Antibody variants against a Nocardia DUF4280 domain-containing protein

The target, a DUF4280 domain-containing protein from Nocardia: MAKVLVASARLSCGPVPPHGPITVTATAALTVDGNPVLVVADFARAVLACGVQPPSKPCTKLLPFTAGVSTVLTVGGQPVVLASAVAQTDATAANGGAFTVTAPGQTILDSK

The starting antibody Fv, with heavy (H:) and light (L:) chains each numbered sequentially: VH: QVQLVQSGAEVKKPGASVKVSCKGSGYTFTDDFMHWVRQAPGQRLEWIGEIYPKYGITKYNQKFKGRVTLTVDISASTAYMELSSLRSEDTAVYYCARWPASKTEDKPKSIWGQGTLVTVSS VL: DVVMTQSPLSLPVTPGEPASISCRSSQSLVDDNGYNWLNWYLQKPGQSPQLLIYGASNRASGVPDRFSGSGSGTDFTLKISRVEAEDVGVYYCMQSSDTPLTFGQGTKVEIK

Modelled complex:
């Protein structure tokens, strides 16, 4: 069981600096306290603001989730994404990108 | 000034291991990525891997997976590259190179060590 | 692995004349933000490599204006507008778009 991610979630492309925030626009109609849930498809358009600098390649996109996608809750045929979600980024630096949830944005709805 | 000073040349027999050191000064050792690159005689440069010293996180060229280990001693501001099961084709000059992890100046500057010749011969 | 192919491999030049070096990659080096993860290095005789160009076209610190880089995607060019004696050495392109980081064969520039 893990918290469902909503549009106000705080997300990062890695657990430590210089990684930076990920912004995701929600498309789902289902809300938790007025905040739309995030579904897998929403992350195809995620915006990464990584602070890793050239000549090291920063995170510019999120790779597919390998865990932490709901097995029971879907919206419009898309699974919702959980605070336990695991994904890498396209960064080549040694501190390579790892999808990081610092806050799920809500405290009410859990899923598996 | 930023400097990377490497350990001296080494002669090894096939099957042995070598550990090359790279001491950094003039910058915050933990804030930047450290790369290792080698160049065999008359050959192109070949990337071995990189380490982020602050967290000990590594990436390796798959060619060397299982034979190479990158480590750091933060208190000594020193990075290490150990290559095991040496072969004659591992004869090369080995370089460490510091690459900034975050913005430092308007234009980036990569700093390389002077190189360490490792000779593998029977 | 991304294969980097340089041409020519040997480039004898007359001082004061232009030089041009080509680098091709086996896959695109441009990221989702339009940045090209292609770098150029010069290794002068008896020295460690030094960074000349990053991001295909940006001069590194201390690099003279006679060096310029161009190209995008898979085809890149380094130009020296007027070759000087101090420009002799081996020029390498290097991609940092994907792991492992890979270099071209090198182009030996020498005075004829």
């Amino acid at each position: 069981m893990a918290k469902v991610l909503v549009a106000s979630a705080r997300l990062s492309c890695g657990p430590v600096p210089p990684h930076g925030p990920i912004t995701v626009t929600a498309t789902a109609a289902l809300t938790v306290d007025g905040n739309p849930v995030l579904v897998v498809a929403d992350f195809a358009r995620a915006v990464l603001a990584c602070g890793v600098q050239p000549p090291s390649k920063p995170c510019t996109k999120l790779l597919p989730f390998t865990a932490g996608v709901s097995t029971v809750l879907t919206v419009g045929g898309q699974p919702v994404v959980l605070a336990s979600a695991v994904a890498q980024t396209d960064a080549t630096a040694a501190n390579g990108g790892a999808f990081t949830v610092t806050a799920p944005g809500q405290t009410i709805l859990d899923s598996k | 000034q930023v400097q990377l000073v490497q350990s001296g040349a080494e002669v090894k027999k096939p099957g042995a291991s070598v550990k090359v050191s790279c001491k950094g000064s003039g910058y915050t050792f933990t804030d930047d990525f450290m790369h290792w690159v080698r160049q065999a005689p008359g050959q192109r440069l070949e990337w071995i891997g990189e380490i982020y010293p602050k967290y000990g996180i590594t990436k390796y060229n798959q060619k060397f997976k299982g034979r190479v280990t990158l480590t750091v001693d933060i208190s000594a501001s020193t990075a290490y590259m150990e290559l095991s099961s040496l072969r004659s084709e591992d004869t090369a000059v080995y370089y460490c190179a510091r690459w900034p992890a975050s913005k430092t100046e308007d234009k980036p500057k990569s700093i390389w060590g002077q190189g360490t010749l490792v000779t593998v011969s029977s | 692995d991304v294969v980097m192919t340089q041409s020519p491999l040997s480039l004898p030049v007359t001082p004061g004349e232009p030089a041009s070096i080509s680098c091709r990659s086996s896959q695109s080096l441009v990221d989702d933000n339009g940045y090209n993860w292609l770098n150029w290095y010069l290794q002068k005789p008896g020295q460690s490599p030094q960074l000349l160009i990053y991001g295909a076209s940006n001069r590194a610190s201390g690099v003279p204006d006679r060096f310029s880089g161009s190209g995008s995607g898979t085809d890149f060019t380094l130009k020296i507008s007027r070759v000087e004696a101090e420009d002799v050495g081996v020029y390498y392109c290097m991609q940092s778009s994907d792991t492992p980081l890979t270099f071209g064969q090198g182009t030996k520039v020498e005075i004829k």

Every structure and binding outcome here is a computed prediction rather than a measurement.

1. Problem: The starting design is the first template, meaning the best design so far. In CDR-H2, H:Glu50 rests against target Ala93 and Ala94 and hydrogen-bonds to the Ala94 backbone. Does the antibody bind better with H:p.Glu50Met? Solution: No, predicted binding is worse, and the template stays. The new complex cannot be placed reliably, but methionine probably fails to replace the carboxylate's hydrogen bond.

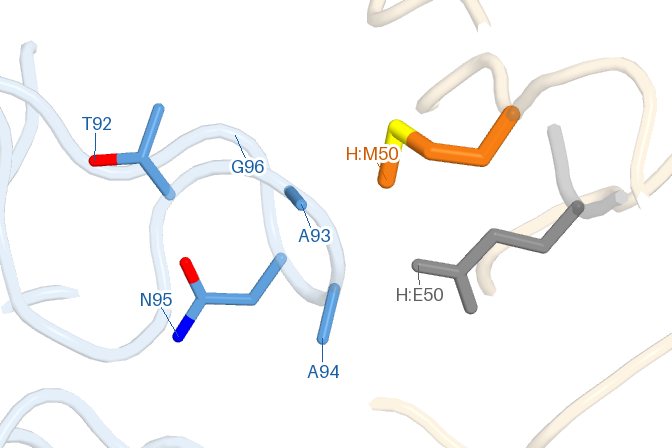
H:p.Glu50Met beside target Thr92 to Gly96, with the old side chain gray, the new one orange and target residues blue. Each close-up shows one of several predicted models, with close polar atoms joined by dashes; the text counts only contacts that most of the models share.

2. Problem: L:Ser97, in CDR-L3, only grazes target Lys57 and Thr92. Keep or toss L:p.Ser97Asp? Solution: Keep; predicted binding improves, and this becomes the template. The aspartate forms a salt bridge with Lys57, and its backbone hydrogen-bonds to the same residue. The charge pairing likely outweighs a hydrogen bond lost between H:Lys59 and the target Thr92 backbone.

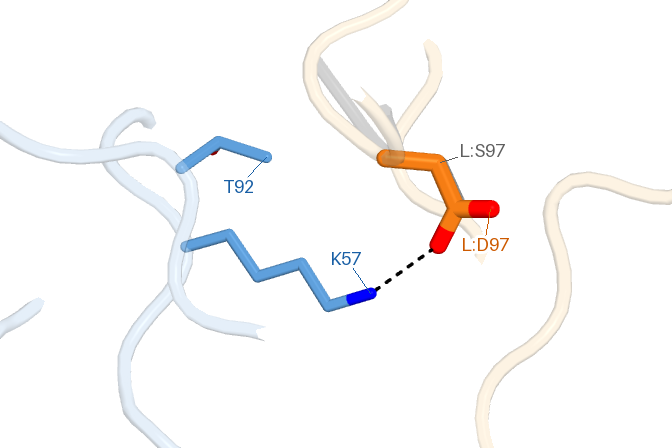
L:p.Ser97Asp with target Lys57 and Thr92.

3. Problem: H:Tyr55, in CDR-H2, leans on target Val16. Tighter or looser binding after H:p.Tyr55Thr? Solution: Neither, really, in the prediction, so tyrosine stays. The smaller threonine hardly reaches Val16, which suggests that this template depends little on that contact.

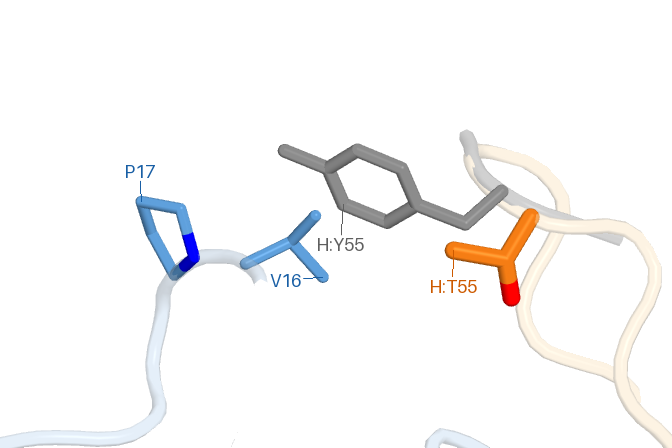
H:p.Tyr55Thr with target Val16 and Pro17.

4. Problem: In the current template, H:Tyr52 of CDR-H2 lies against target Pro18. Can you tell whether H:p.Tyr52Trp improves or worsens binding? Solution: It greatly worsens predicted binding and is dropped. No trustworthy arrangement of the complex emerges. Tryptophan's larger double ring may not fit against this target loop, even though it is also aromatic.

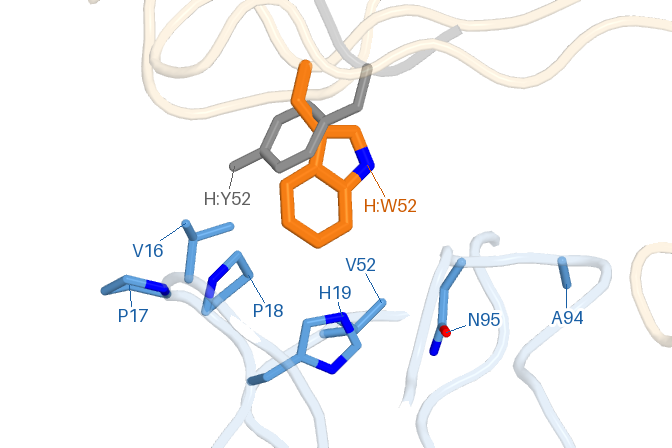
H:p.Tyr52Trp with target Val16 to His19, Val52, Ala94 and Asn95.

5. Problem: H:Lys103, in CDR-H3, lies along target Gln53. How would binding shift with H:p.Lys103Phe? Solution: It is predicted to weaken, so lysine stays. The model is too uncertain to show new contacts. A rigid hydrophobic ring may be a poor neighbour for the polar glutamine.

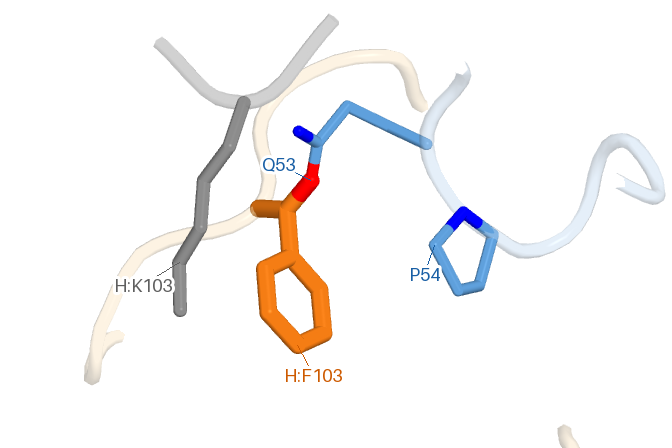
H:p.Lys103Phe with target Gln53 and Pro54.

6. Problem: H:p.Lys103Leu puts a branched aliphatic side chain where that lysine meets target Gln53. Does the antibody bind better with it? Solution: No, computed binding is far worse, and the template stands. Again the complex has no dependable geometry. Bulky hydrophobic groups seem unwelcome here, though nothing shows why leucine fares worse than phenylalanine.

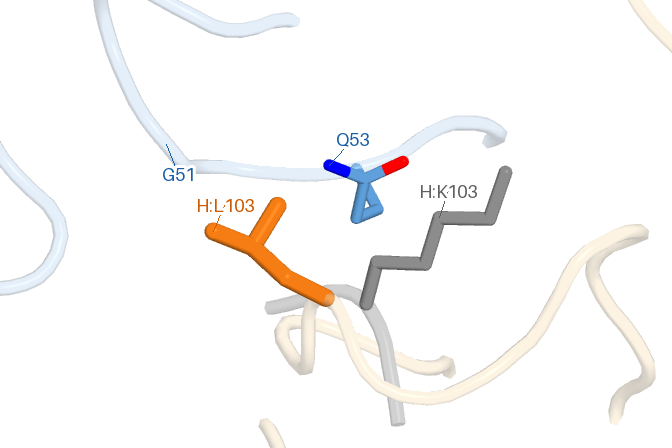
H:p.Lys103Leu with target Gly51 and Gln53.

7. Problem: H:Pro100, in CDR-H3, also sits against target Gln53. Keep or toss H:p.Pro100Asn? Solution: Either; predicted binding is essentially unaffected, and the template retains proline. Asparagine just brushes target Pro54. H:Ala101 loses its backbone-to-backbone hydrogen bond with target Gln53 and H:Ser102 leaves target Pro18, while H:Lys59 regains its bond to the target Thr92 backbone. These shifts may roughly cancel.

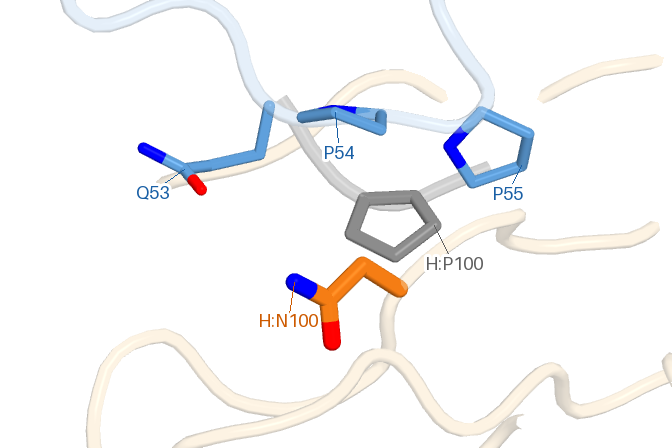
H:p.Pro100Asn with target Gln53, Pro54 and Pro55.

8. Problem: L:Ser96, in CDR-L3, hydrogen-bonds to the backbone of target Pro55, while its own backbone bonds to target Thr92. Tighter or looser after L:p.Ser96Gln? Solution: Much looser, by prediction, so serine stays. The new contacts cannot be read with confidence. Glutamine can form hydrogen bonds too, but is probably too long for a position that links two target loops.

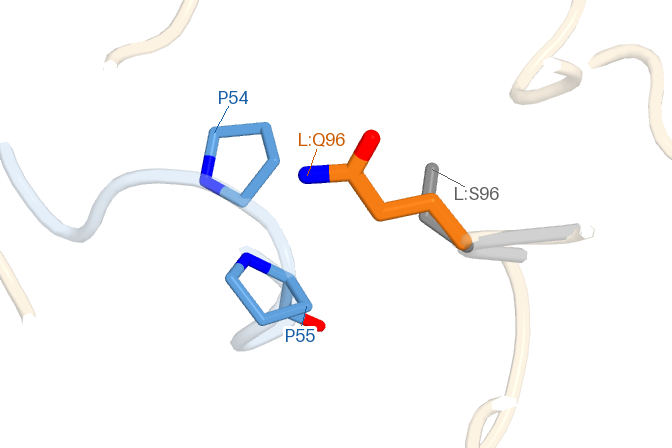
L:p.Ser96Gln with target Pro54 and Pro55, the old binder overlaid on the new pose.

9. Problem: H:Thr104, in CDR-H3, makes only glancing contact with target Gln53. Does H:p.Thr104Ser improve or worsen binding? Solution: Neither; it looks neutral in the model and is not carried forward. Serine has no lasting contact with the target, so threonine's extra methyl group probably contributes little.

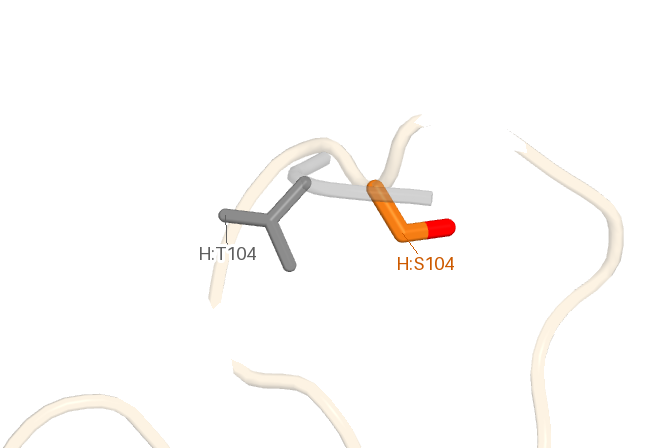
H:p.Thr104Ser, with no target residue near enough to draw.

10. Problem: L:Asp97 holds target Lys57 through a salt bridge and a hydrogen bond from its own backbone. How would binding shift with L:p.Asp97Tyr? Solution: It is expected to weaken, so aspartate stays. Tyrosine rests against Lys57 without either polar interaction, and L:Trp37 gains contact with target Pro55. The added packing apparently cannot make up for the lost charge pairing.

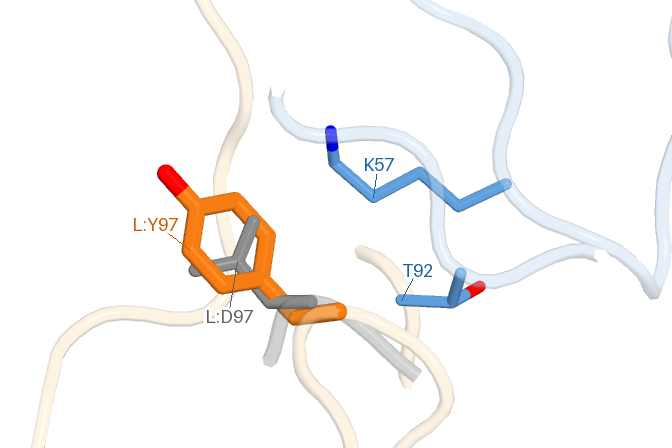
L:p.Asp97Tyr with target Lys57 and Thr92.

11. Problem: Next along CDR-L3, L:Asp98 scarcely reaches target Thr92. Does the antibody bind better with L:p.Asp98His? Solution: No, predicted binding is about the same, and the template is unchanged. Histidine's contact is equally faint. L:Asp97 trades its backbone hydrogen bond to target Lys57 for packing, and L:Thr99 loses contact with target Thr92. The neighbouring salt bridge survives, which may explain the tolerance.

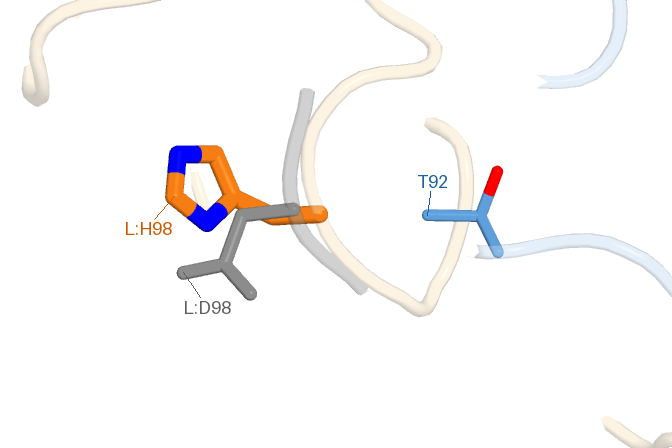
L:p.Asp98His with target Thr92.

12. Problem: H:Glu50 still contacts target Ala93 and Ala94 and bonds to the latter's backbone. Keep or toss H:p.Glu50Leu? Solution: Toss; predicted binding worsens sharply. The model settles on no reliable complex. Leucine, like methionine, is nonpolar, so both replacements suggest that this site needs a hydrogen-bonding group despite the alanines beside it.

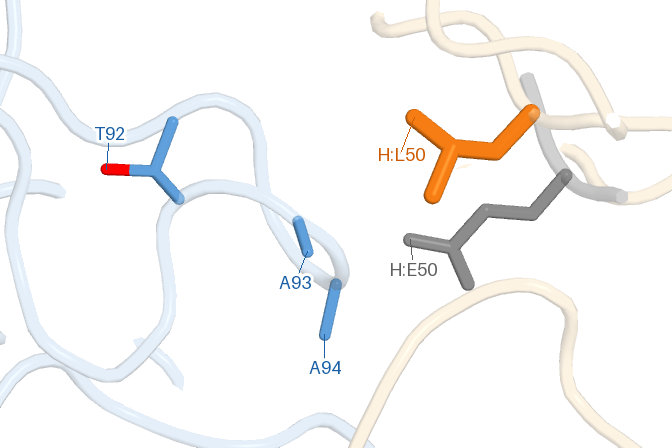
H:p.Glu50Leu with target Thr92, Ala93 and Ala94.

13. Problem: H:p.Lys103Gly removes the CDR-H3 side chain that lies along target Gln53. Tighter or looser? Solution: Neither, really, as computed, and lysine remains. Glycine only skims Gln53, while H:Lys59 recovers its bond to the target Thr92 backbone. Since lysine seems dispensable, the losses in rounds 5 and 6 probably come from adding hydrophobic bulk.

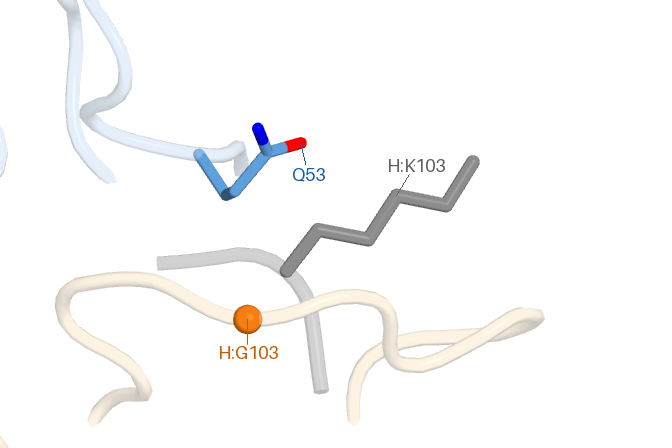
H:p.Lys103Gly with target Gln53.

14. Problem: H:Ser110, in CDR-H3, has no consistent contact with the target. Can you tell whether H:p.Ser110Val improves or worsens binding? Solution: It greatly improves predicted binding and joins the template. Valine packs against target Pro55. Elsewhere, H:Tyr52 gains contact with target Val16 and H:Lys59 bonds to the target Thr92 backbone. A compact nonpolar side chain likely suits the proline ring and may help seat the wider interface.

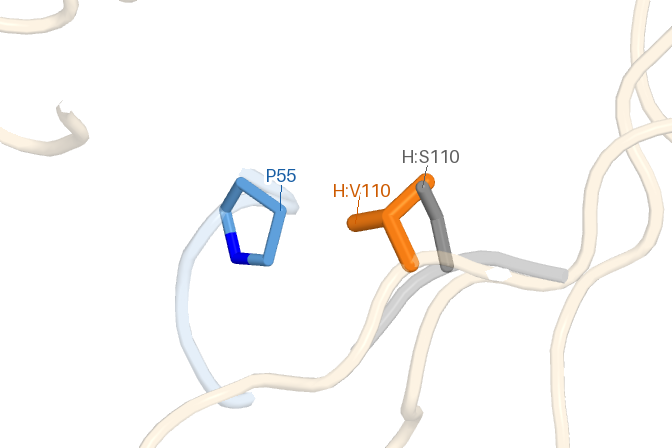
H:p.Ser110Val with target Pro55.

15. Problem: L:Ser96 still links the target's Pro55 backbone and Thr92 through hydrogen bonds. How would binding shift with L:p.Ser96Arg? Solution: It is predicted to weaken severely, so the replacement is discarded. The resulting geometry is too doubtful to interpret. As with glutamine, a long side chain probably overfills a space suited to serine.

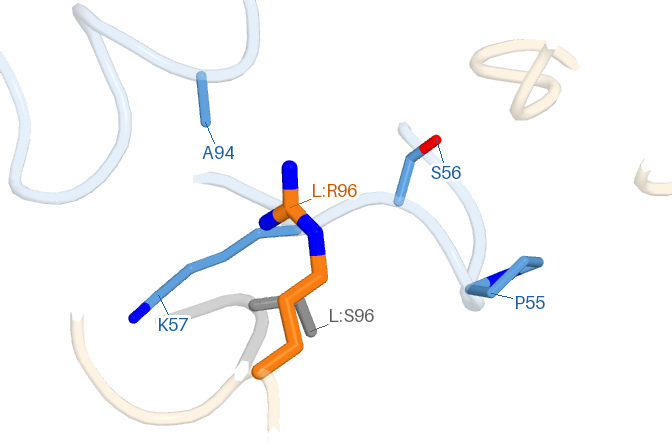
L:p.Ser96Arg with target Pro55, Ser56, Lys57 and Ala94.

16. Problem: H:Trp99, in CDR-H3, now presses against target Pro55 and Ser56. Does the antibody bind better with H:p.Trp99Tyr? Solution: Yes, modelled binding is better, and this becomes the template. Tyrosine keeps the Pro55 contact and gives up Ser56. The smaller ring may fit more comfortably, but the contacts alone do not explain the gain.

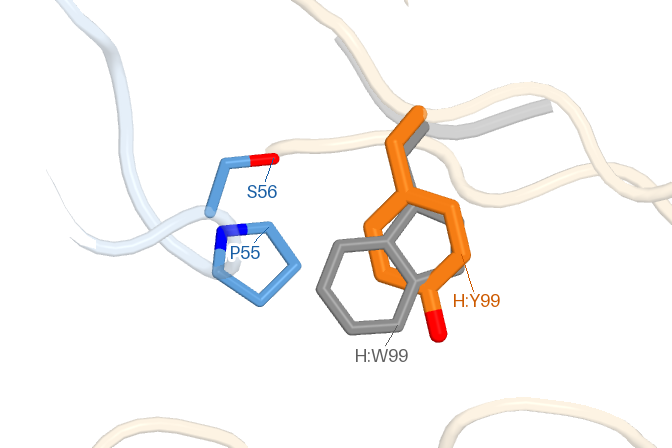
H:p.Trp99Tyr with target Pro55 and Ser56.

17. Problem: In this template, H:Tyr55 touches target Val16 and Pro17. Keep or toss H:p.Tyr55Thr? Solution: Toss; predicted binding worsens. Threonine keeps only Val16. H:Tyr52 also loses target Pro17, H:Ile57 loses target Val16, and H:Ala101 loses target Pro18. The same replacement is neutral in round 3, so the tyrosine seems to support more packing along this loop in the present template.

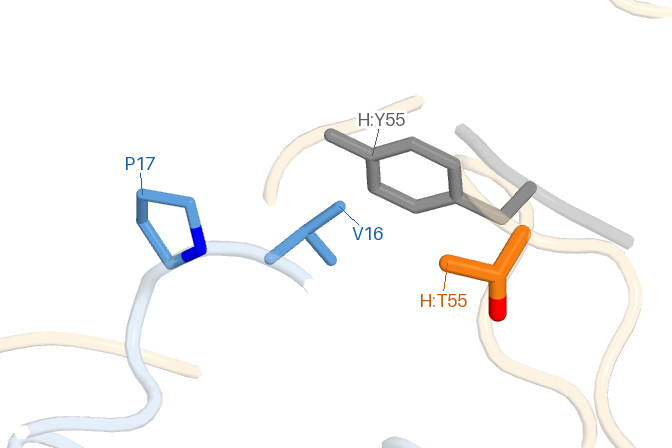
H:p.Tyr55Thr with target Val16 and Pro17.

The best design overall comes from round 16 and carries H:p.Trp99Tyr + H:p.Ser110Val + L:p.Ser97Asp. Its predicted binding is far better than the starting design's, and its interface is modelled with moderate confidence.

Its sequence: VH: QVQLVQSGAEVKKPGASVKVSCKGSGYTFTDDFMHWVRQAPGQRLEWIGEIYPKYGITKYNQKFKGRVTLTVDISASTAYMELSSLRSEDTAVYYCARYPASKTEDKPKVIWGQGTLVTVSS VL: DVVMTQSPLSLPVTPGEPASISCRSSQSLVDDNGYNWLNWYLQKPGQSPQLLIYGASNRASGVPDRFSGSGSGTDFTLKISRVEAEDVGVYYCMQSDDTPLTFGQGTKVEIK

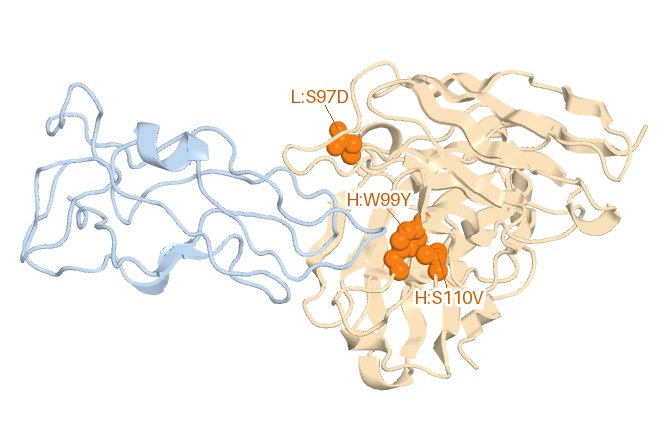
The whole final complex, with the target pale blue, the binder pale orange and side chains that differ from the start as orange spheres.

Against this target, the predictions favor nonpolar packing on its proline-rich loops, supported by well-placed polar groups. Around target Pro55, they prefer compact, hydrophobic H:Val110 to serine and H:Tyr99 to tryptophan, with small L:Ser96 bonding to the backbone. Target Lys57 is best matched by the negative charge of L:Asp97.

Along target Ala91 to Ala94, the favored design uses H:Glu50 and H:Lys59 to hydrogen-bond to the backbone, while H:Tyr52 and H:Tyr55 cover target Val16 to Pro18. The aromatic H:Phe33 and L:Trp37 add broad packing, though no replacement tests them or H:Lys59.

The predictions disfavor nonpolar replacements for H:Glu50, long side chains in place of L:Ser96, tryptophan for H:Tyr52, tyrosine for L:Asp97 and hydrophobic bulk at H:Lys103. They are indifferent to the replacements tried at H:Pro100, H:Thr104 and L:Asp98. Such tolerance can depend on the template, however: shrinking H:Tyr55 to threonine costs predicted binding in the best design despite being neutral in an earlier one.